# Side-chain replacements in a nanobody against a bacterial cupin domain protein

The target is a bacterial cupin domain protein: MSAAYLHIADLCREAQPPENGILSRTIYQDDRIKAVLFGFAAGQELSEHTASTPATLQFLSGEATLLLGEDEKPAGPGTFVQMGAGLKHAIHAKTPTVMLLLLHKDKA

The starting binder is a 116-residue nanobody: QLQLVESGGGLVQAGGSMRLSCAASGSVANYFMGWHRQAPGKQRELVAAIDGGSLIYDDSVKGRFTISRDNTKNTVYLQMNSLKVEDTAVYYCARASSFFRPPAYWGQGTQVTVSS

Backbone model:
């Protein structure tokens, strides 16, 4: 059964960073997008050689370093990234970090 | 063509443990290797994955499941402890180039049934 909307008052409470590793939680998915909330322990990395679809990153808490192609950028609360397909990237958490990922699905 | 074959599933009582294995016909090193599960009426969801040196877990299995791999045997494992009825699902091994790409290779799946 689907609802008309999904409301989450505080995303940071849905995937708290663990002591070790990375926690993920799919908070929403339909035919067009998949929304995944990540909690990174300090020092953890999520990397990508390329993406098949455009992706959106929204940082919600903590401090991280982004690699976007060959460019290194800091990330913290409020940092927003829109990536086209094919861009190499990595996310390295310096402190415990919460990040929202939106994966944009290809048409079938 | 890479083949992935899961084994180790079956019936287990709640609170019990089970270890799944995924034998690959090729390399599991340097790839995003993951376990996904699909409960009846639900979409297939990532449970655990290895991405480089990082271990990724769905929040619902935090502290209970452990993923590992043996690159010399091209095998990925899922150790499942403190099993709950809601862990009942078909479990699939998958290989992708990264988290951001859909897996290119899937196993046939192994049924895990947790009874109360």

Numbering runs sequentially along each chain, without an antibody scheme. The binder's CDR2 region pairs backbone to backbone with the target strand carrying Ile22 and Ser24. Its CDR3 loop reaches a hydrophobic surface around target Phe38, Leu101 and Leu103, beside a target loop spanning Ser47 to Ser52.

All structures and outcomes here come from computation, not measurement. In each trial, the replaced residues are the binder's and the partners they touch are the target's. The starting design is the first lead.

## Trial 1: Asp58→Tyr and Pro102→Asn

Asp58 grazes target Ser24, Arg25 and Thr26, while Pro102 grazes Ser52. These replacements sharply weaken predicted affinity. No reliable pose emerges, and such faint original contacts do not explain the loss.

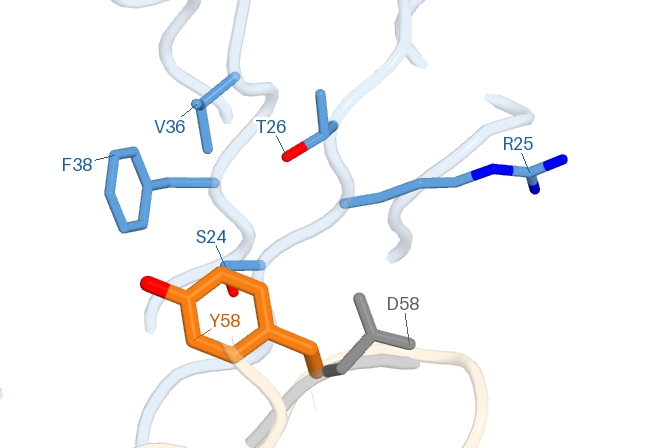
Asp58→Tyr overlaid on the earlier pose near target Ser24, Arg25 and Thr26, with the old side chain gray, the new one orange and target residues blue. These views use one predicted model apiece and draw its polar contacts as dashes; the text counts only contacts that most of the models share.

## Trial 2: Ile56→Asn and Phe99→Met

Ile56 rests on target Ile22, and Phe99 on Val36, Phe38 and Leu101. The variant greatly reduces modelled binding and cannot be placed confidently. Giving up a hydrophobic side chain and an aromatic ring together may cost too much packing.

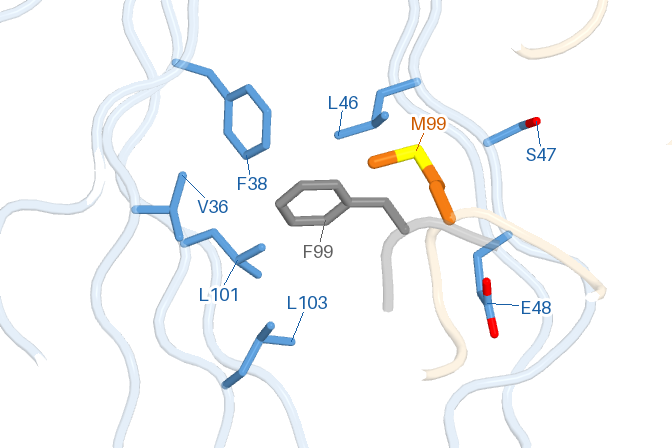
Phe99→Met overlaid on the earlier pose near target Val36, Phe38 and Leu101.

## Trial 3: Asp51→Leu, Ile56→Val and Pro102→Leu

Asp51 hydrogen-bonds to the target's Ser47 backbone, Ile56 meets Ile22, and Pro102 skims Ser52. This is a far weaker predicted binder than the current lead, with an uncertain pose. Leucine's inability to make aspartate's hydrogen bond may contribute.

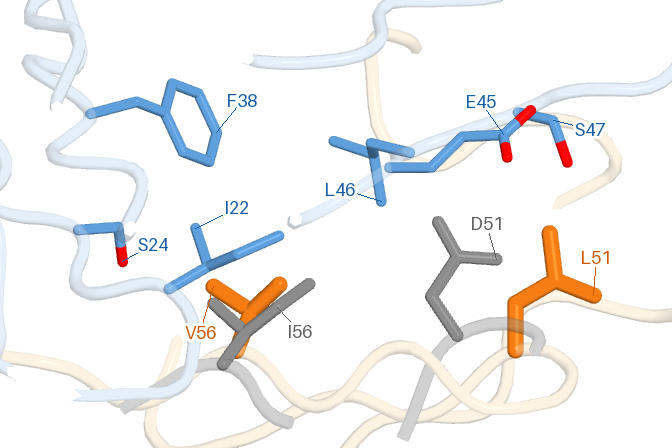
Ile56→Val and Asp51→Leu with target Ile22, Phe38 and Ser47.

## Trial 4: Phe99→Tyr and Arg101→Ser

Phe99 lies against target Val36, Phe38 and Leu101, while Arg101 hydrogen-bonds to Thr50 and touches Ala51. The pair improves predicted affinity, and the variant becomes the current lead.

Tyr99 keeps the Phe38 and Leu101 contacts, and Ser101 bonds to Thr50's backbone. A short polar side chain may fit this target loop better, though either replacement could be responsible.

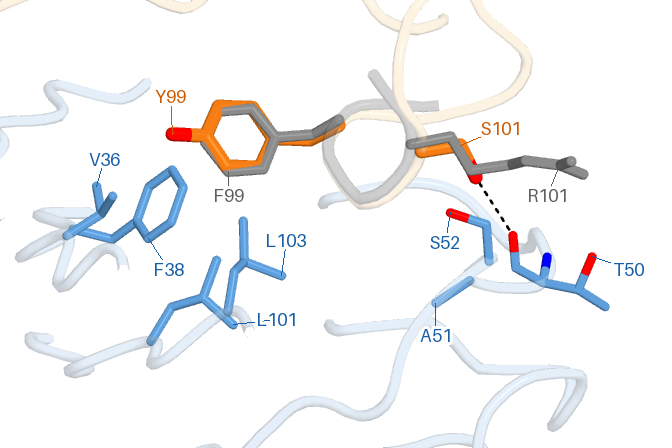
Phe99→Tyr and Arg101→Ser with target Phe38, Thr50, Ala51 and Leu101.

## Trial 5: Val28→Ile, Ala96→Ser and Ser101→Asn

Val28 and Ala96 have no lasting target contact, and Ser101 bonds to Thr50's backbone. Modelled binding improves, so all three replacements carry forward.

Asn101 bonds to the backbones of target Thr50 and Ser52 and to the Ser52 side chain, and touches Ala51. Binder Phe100 trades target Leu46 for Ala55. An amide can both donate and accept hydrogen bonds, which plausibly helps, but its effect is not isolated.

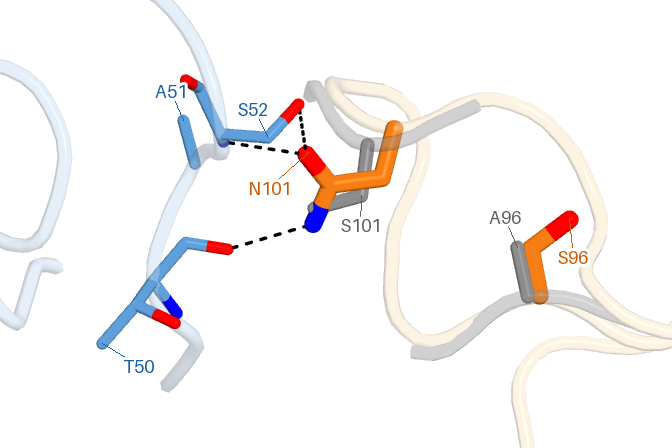
Ser101→Asn and Ala96→Ser with target Thr50, Ala51 and Ser52.

## Trial 6: Ser97→Lys and Asn101→Glu

Ser97 brushes target His49, and Asn101 engages Thr50 through Ser52. The result is a weaker predicted binder. Lys97 stays peripheral, while Glu101 holds Ala51 and Ser52 but loses the Thr50 backbone bond, perhaps because a carboxylate lacks the amide's donor.

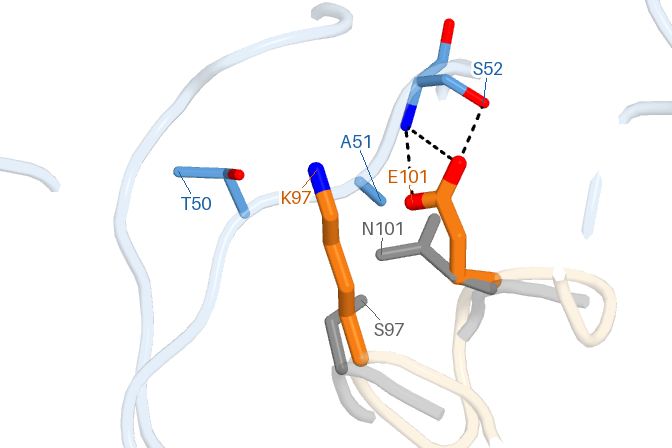
Asn101→Glu and Ser97→Lys with target Thr50, Ala51 and Ser52.

## Trial 7: Ser54→Arg and Tyr99→Phe

Ser54 hydrogen-bonds to target Gln44 and the Glu45 backbone. In the current lead, Tyr99 touches Val36, Phe38 and Leu101. These replacements weaken predicted affinity greatly.

Phe99 keeps the same partners. Arg54 forms a salt bridge with Glu45, but serine's bonds disappear, as does binder Asp51's bond to the Ser47 backbone. That disruption may outweigh the new charge pair.

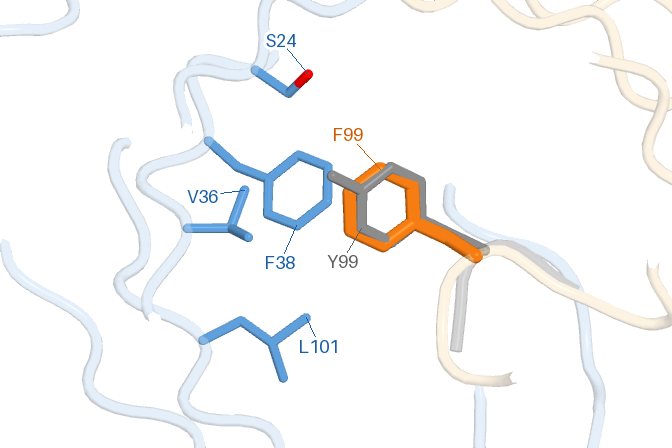
Tyr99→Phe with target Val36, Phe38 and Leu101.

## Trial 8: Ser98→Tyr, Tyr99→Phe and Phe100→Tyr

Ser98 touches target His49, and Tyr99 covers Val36, Phe38 and Leu101. Phe100 fills a pocket lined by His49, Ala51, Ala55, Leu57, His89, Leu101 and Leu103. Computed binding falls steeply.

Tyr98 gains contacts, including a hydrogen bond to His89, but Phe99 retains only Phe38, and Tyr100 only Leu101 and Leu103. The added ring may crowd its neighbours out of place.

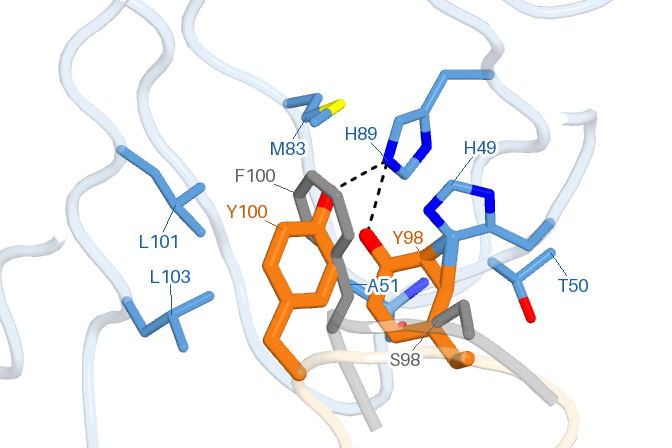
Phe100→Tyr and Ser98→Tyr with target His49, His89, Leu101 and Leu103.

## Trial 9: Ser54→Ile and Ser98→Gln

Ser54 bonds to target Gln44 and Glu45, and Ser98 sits against His49. This variant is predicted to be much weaker than the current lead, and has no dependable pose. The lost hydroxyl at position 54 or extra bulk at either site could be responsible.

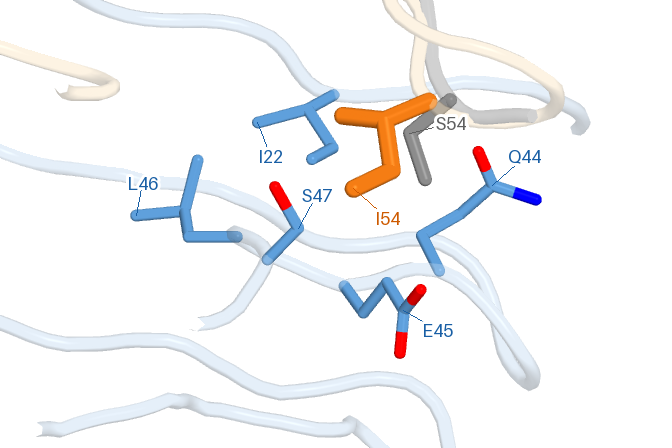
Ser54→Ile overlaid on the earlier pose near target Gln44 and Glu45.

## Trial 10: Asp51→His, Ser54→Gln and Ile56→Gln

Asp51 bonds to target Ser47, Ser54 bonds to Gln44 and Glu45, and Ile56 contacts Ile22. Expected affinity drops sharply, and the pose is unresolved. Larger polar residues may fail to reproduce the close hydrogen bonds, and glutamine probably suits Ile22 poorly.

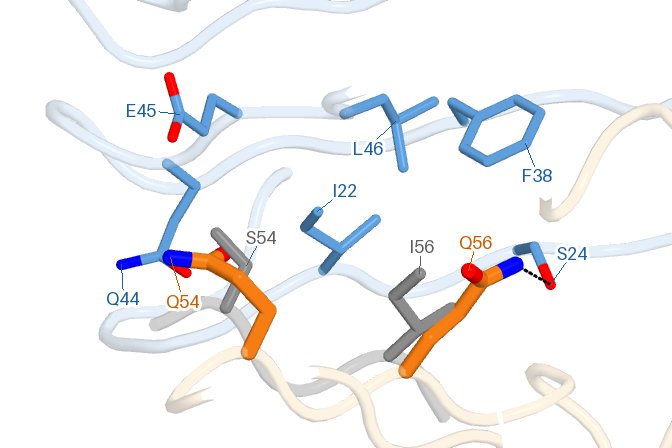
Ser54→Gln and Ile56→Gln with target Ile22, Gln44 and Glu45.

## Trial 11: Tyr99→Thr and Phe100→Tyr

Tyr99 covers the target's Phe38 patch, and Phe100 occupies the pocket by His89. The variant greatly reduces modelled binding. Thr99 only skims Phe38 and Leu46, while Tyr100 stays in the pocket without Ala55 and Leu57. Both the missing ring and the added pocket hydroxyl may hurt.

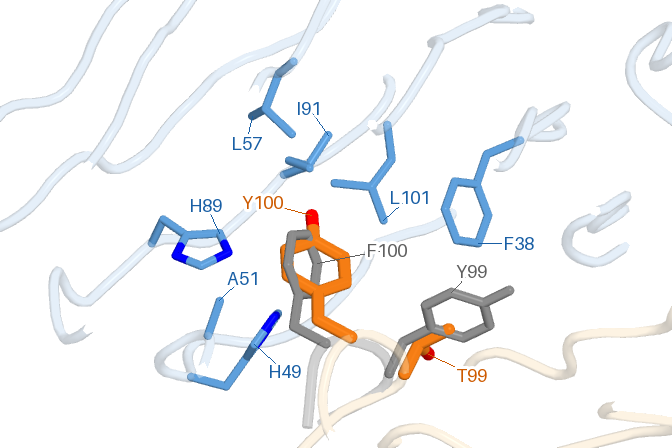
Phe100→Tyr and Tyr99→Thr with target Phe38, Leu57, His89 and Leu101.

## Trial 12: Gly53→Arg, Tyr57→Arg and Asp58→Ser

Gly53 and Asp58 lightly touch target Gln44 and Ser24, respectively, and Tyr57 pairs its backbone with Ile22 and Ser24. This is a far weaker predicted binder.

The pairing survives, but Arg53 finds no steady partner. Binder Gln43 loses its bond to target Gln29, and binder Lys62 leaves target Leu23. The added positive charge may shift how the framework sits.

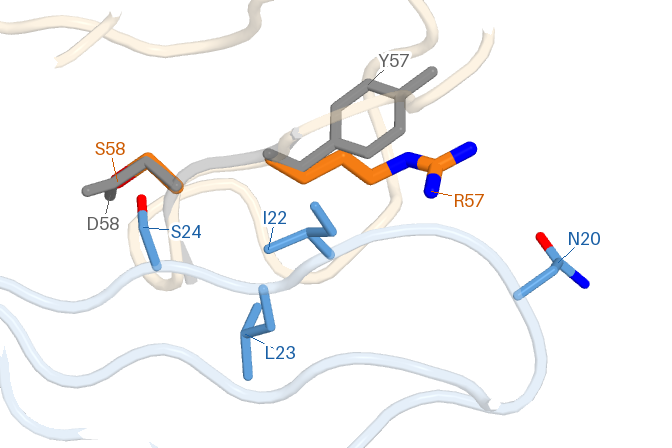
Tyr57→Arg and Asp58→Ser with target Ile22, Leu23 and Ser24.

## Trial 13: Ile28→Val and Tyr57→Thr

Ile28 has no lasting target contact, and Tyr57 makes backbone bonds to Ile22 and Ser24. The replacements improve predicted affinity and give a new lead, with the starting valine back at position 28.

Both positions keep the same contact pattern, so contacts do not explain the gain. Threonine's preference for strand conformations is one possibility.

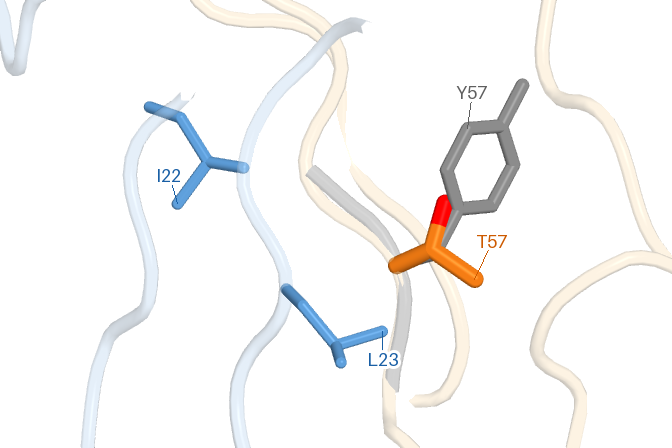
Tyr57→Thr with target Ile22 and Leu23.

## Trial 14: Thr57→Asp, Ser97→Leu and Ser98→Leu

Thr57 pairs with the target strand, Ser97 grazes His49 and Thr50, and Ser98 rests on His49. Modelled binding falls far below the current lead's, with no trustworthy pose. Aspartate is a poor strand former, and the leucines may crowd CDR3.

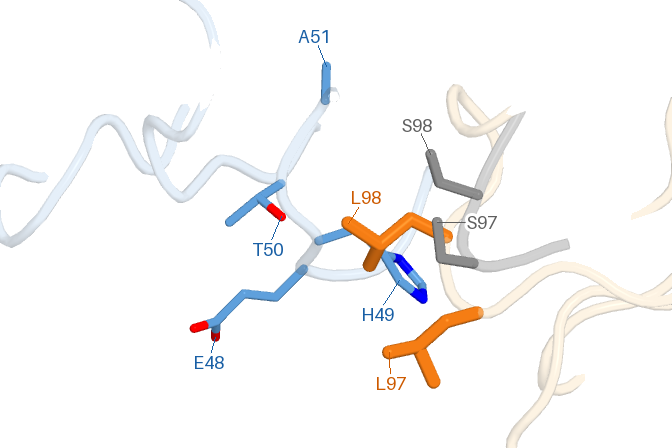
Ser98→Leu and Ser97→Leu overlaid on the earlier pose near target His49 and Thr50.

## Trial 15: Gly52→Asn, Phe100→Trp and Asn101→Gln

Gly52 has no steady partner, Phe100 fills the pocket, and Asn101 bonds to target Thr50 and Ser52. The variant is a weaker predicted binder.

Asn52 bonds to target Glu45, and Trp100 reaches Ile91 and bonds to His89. However, Gln101 loses Ala51 and Ser52, and binder Tyr99 loses Val36. The larger side chains may gain contacts at the expense of overall fit.

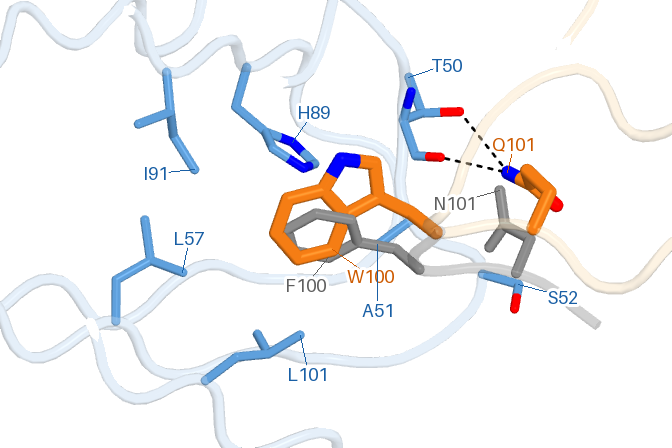
Phe100→Trp and Asn101→Gln with target Thr50, Ser52, His89 and Ile91.

## Trial 16: Ser54→Tyr and Ile56→Leu

Ser54 bonds to target Gln44 and Glu45, and Ile56 leans on Ile22. The pair weakens predicted affinity. Leu56 additionally reaches Ser24 and Phe38, while Tyr54 lies against Gln44 and Glu45 without hydrogen bonding. Extra packing apparently fails to repay those bonds.

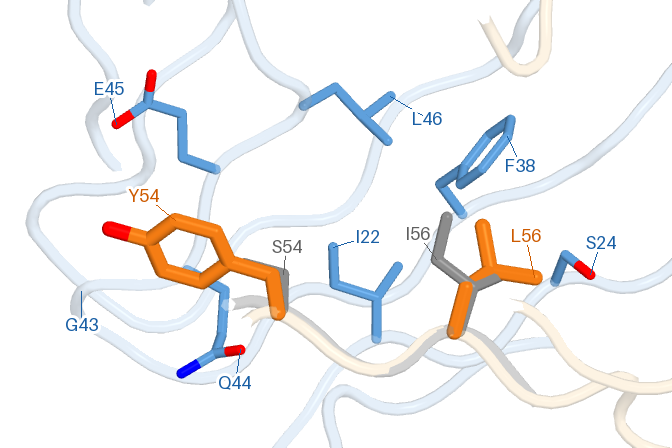
Ile56→Leu and Ser54→Tyr with target Ile22, Phe38, Gln44 and Glu45.

## Trial 17: Ile56→Lys, Thr57→Tyr and Tyr99→Gln

Ile56 touches target Ile22, Thr57 pairs with that strand, and Tyr99 covers the Phe38 patch. Computed binding is greatly reduced, and no convincing pose appears. Placing lysine and glutamine against hydrophobic surfaces is a likely cost.

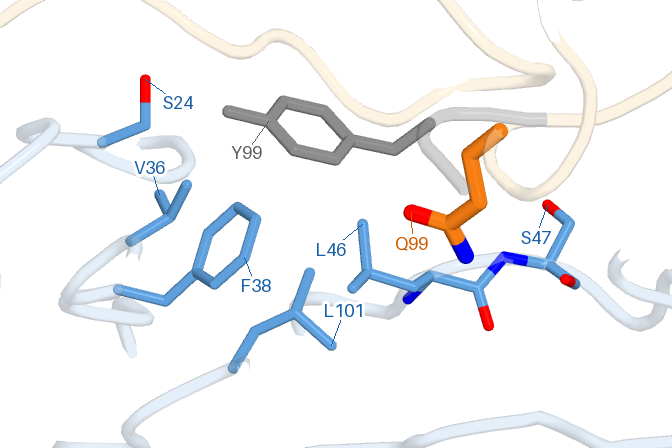
Tyr99→Gln overlaid on the earlier pose near target Val36, Phe38 and Leu101.

## Trial 18: Tyr99→Val and Phe100→Asp

Tyr99 meets target Val36, Phe38 and Leu101, and Phe100 sits in the neighbouring pocket. This binder is predicted to be weaker than the current lead.

Val99 touches Phe38 and Leu46. Asp100 loses much of the hydrophobic packing but hydrogen-bonds to His49 and His89, and binder Ser98 gains a bond to Thr50's backbone. These bonds may partly offset losing both rings.

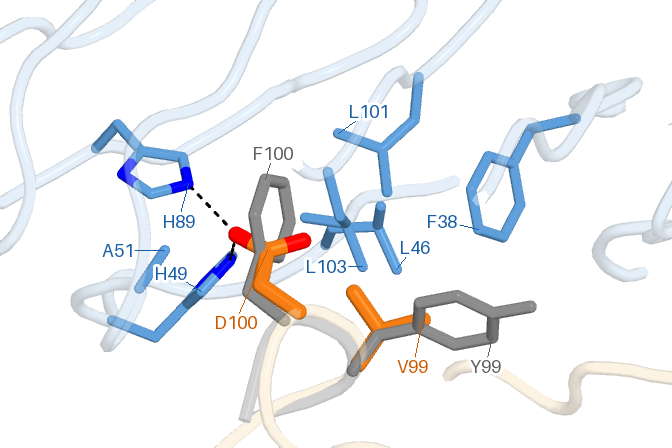
Phe100→Asp and Tyr99→Val with target Phe38, Leu46, His49 and His89.

## Trial 19: Gly52→Glu and Thr57→Leu

Gly52 makes no persistent contact, and Thr57 pairs with target Ile22 and Ser24. Predicted affinity weakens sharply, leaving no reliable pose to explain why. Losing glycine's flexibility or threonine's strand preference could reshape CDR2.

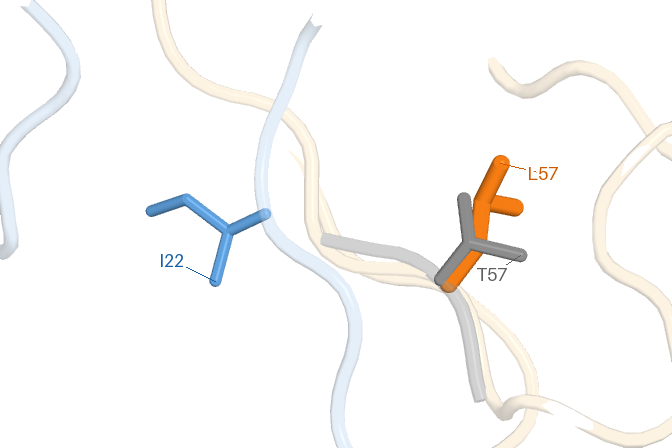
Thr57→Leu overlaid on the earlier pose near target Ile22.

## What this target wants from a binder

The best design comes from trial 13: QLQLVESGGGLVQAGGSMRLSCAASGSVANYFMGWHRQAPGKQRELVAAIDGGSLITDDSVKGRFTISRDNTKNTVYLQMNSLKVEDTAVYYCARSSSYFNPPAYWGQGTQVTVSS

It differs from the start by Tyr57→Thr, Ala96→Ser, Phe99→Tyr and Arg101→Asn. Its predicted binding is far better, and its interface is modelled confidently.

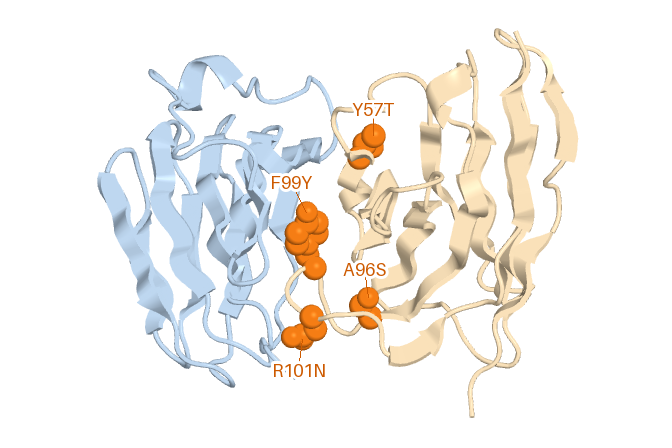
The final complex, with the target pale blue, the binder pale orange and side chains that differ from the start as orange spheres.

Every trial combines replacements, so preferences at single positions are inferences. Around CDR2, the predictions favor backbone pairing of binder Leu55, Thr57 and Asp59 with the target's Ile22 to Ser24 strand, plus hydrophobic Ile56 against Ile22. They also favor short hydrogen-bonding side chains: binder Asp51 for target Ser47, and Ser54 for target Gln44 and Glu45. Framework Gln43 and Lys62 add contacts with target Gln29 and Leu23.

In CDR3, the predictions favor small Ser98 beside target His49, aromatic Tyr99 over target Val36, Phe38 and Leu101, and Phe100 in the pocket by target Leu57, His89 and Leu103. At binder position 101, a short neutral amide appears to suit the target's Thr50 to Ser52 loop.

They disfavor variants with bulk at binder positions 54 or 98, polar residues at 56, charge at 57, no ring at 99, or a substitute for phenylalanine at 100. New contacts tend not to improve predicted binding when they displace this packing and these hydrogen bonds.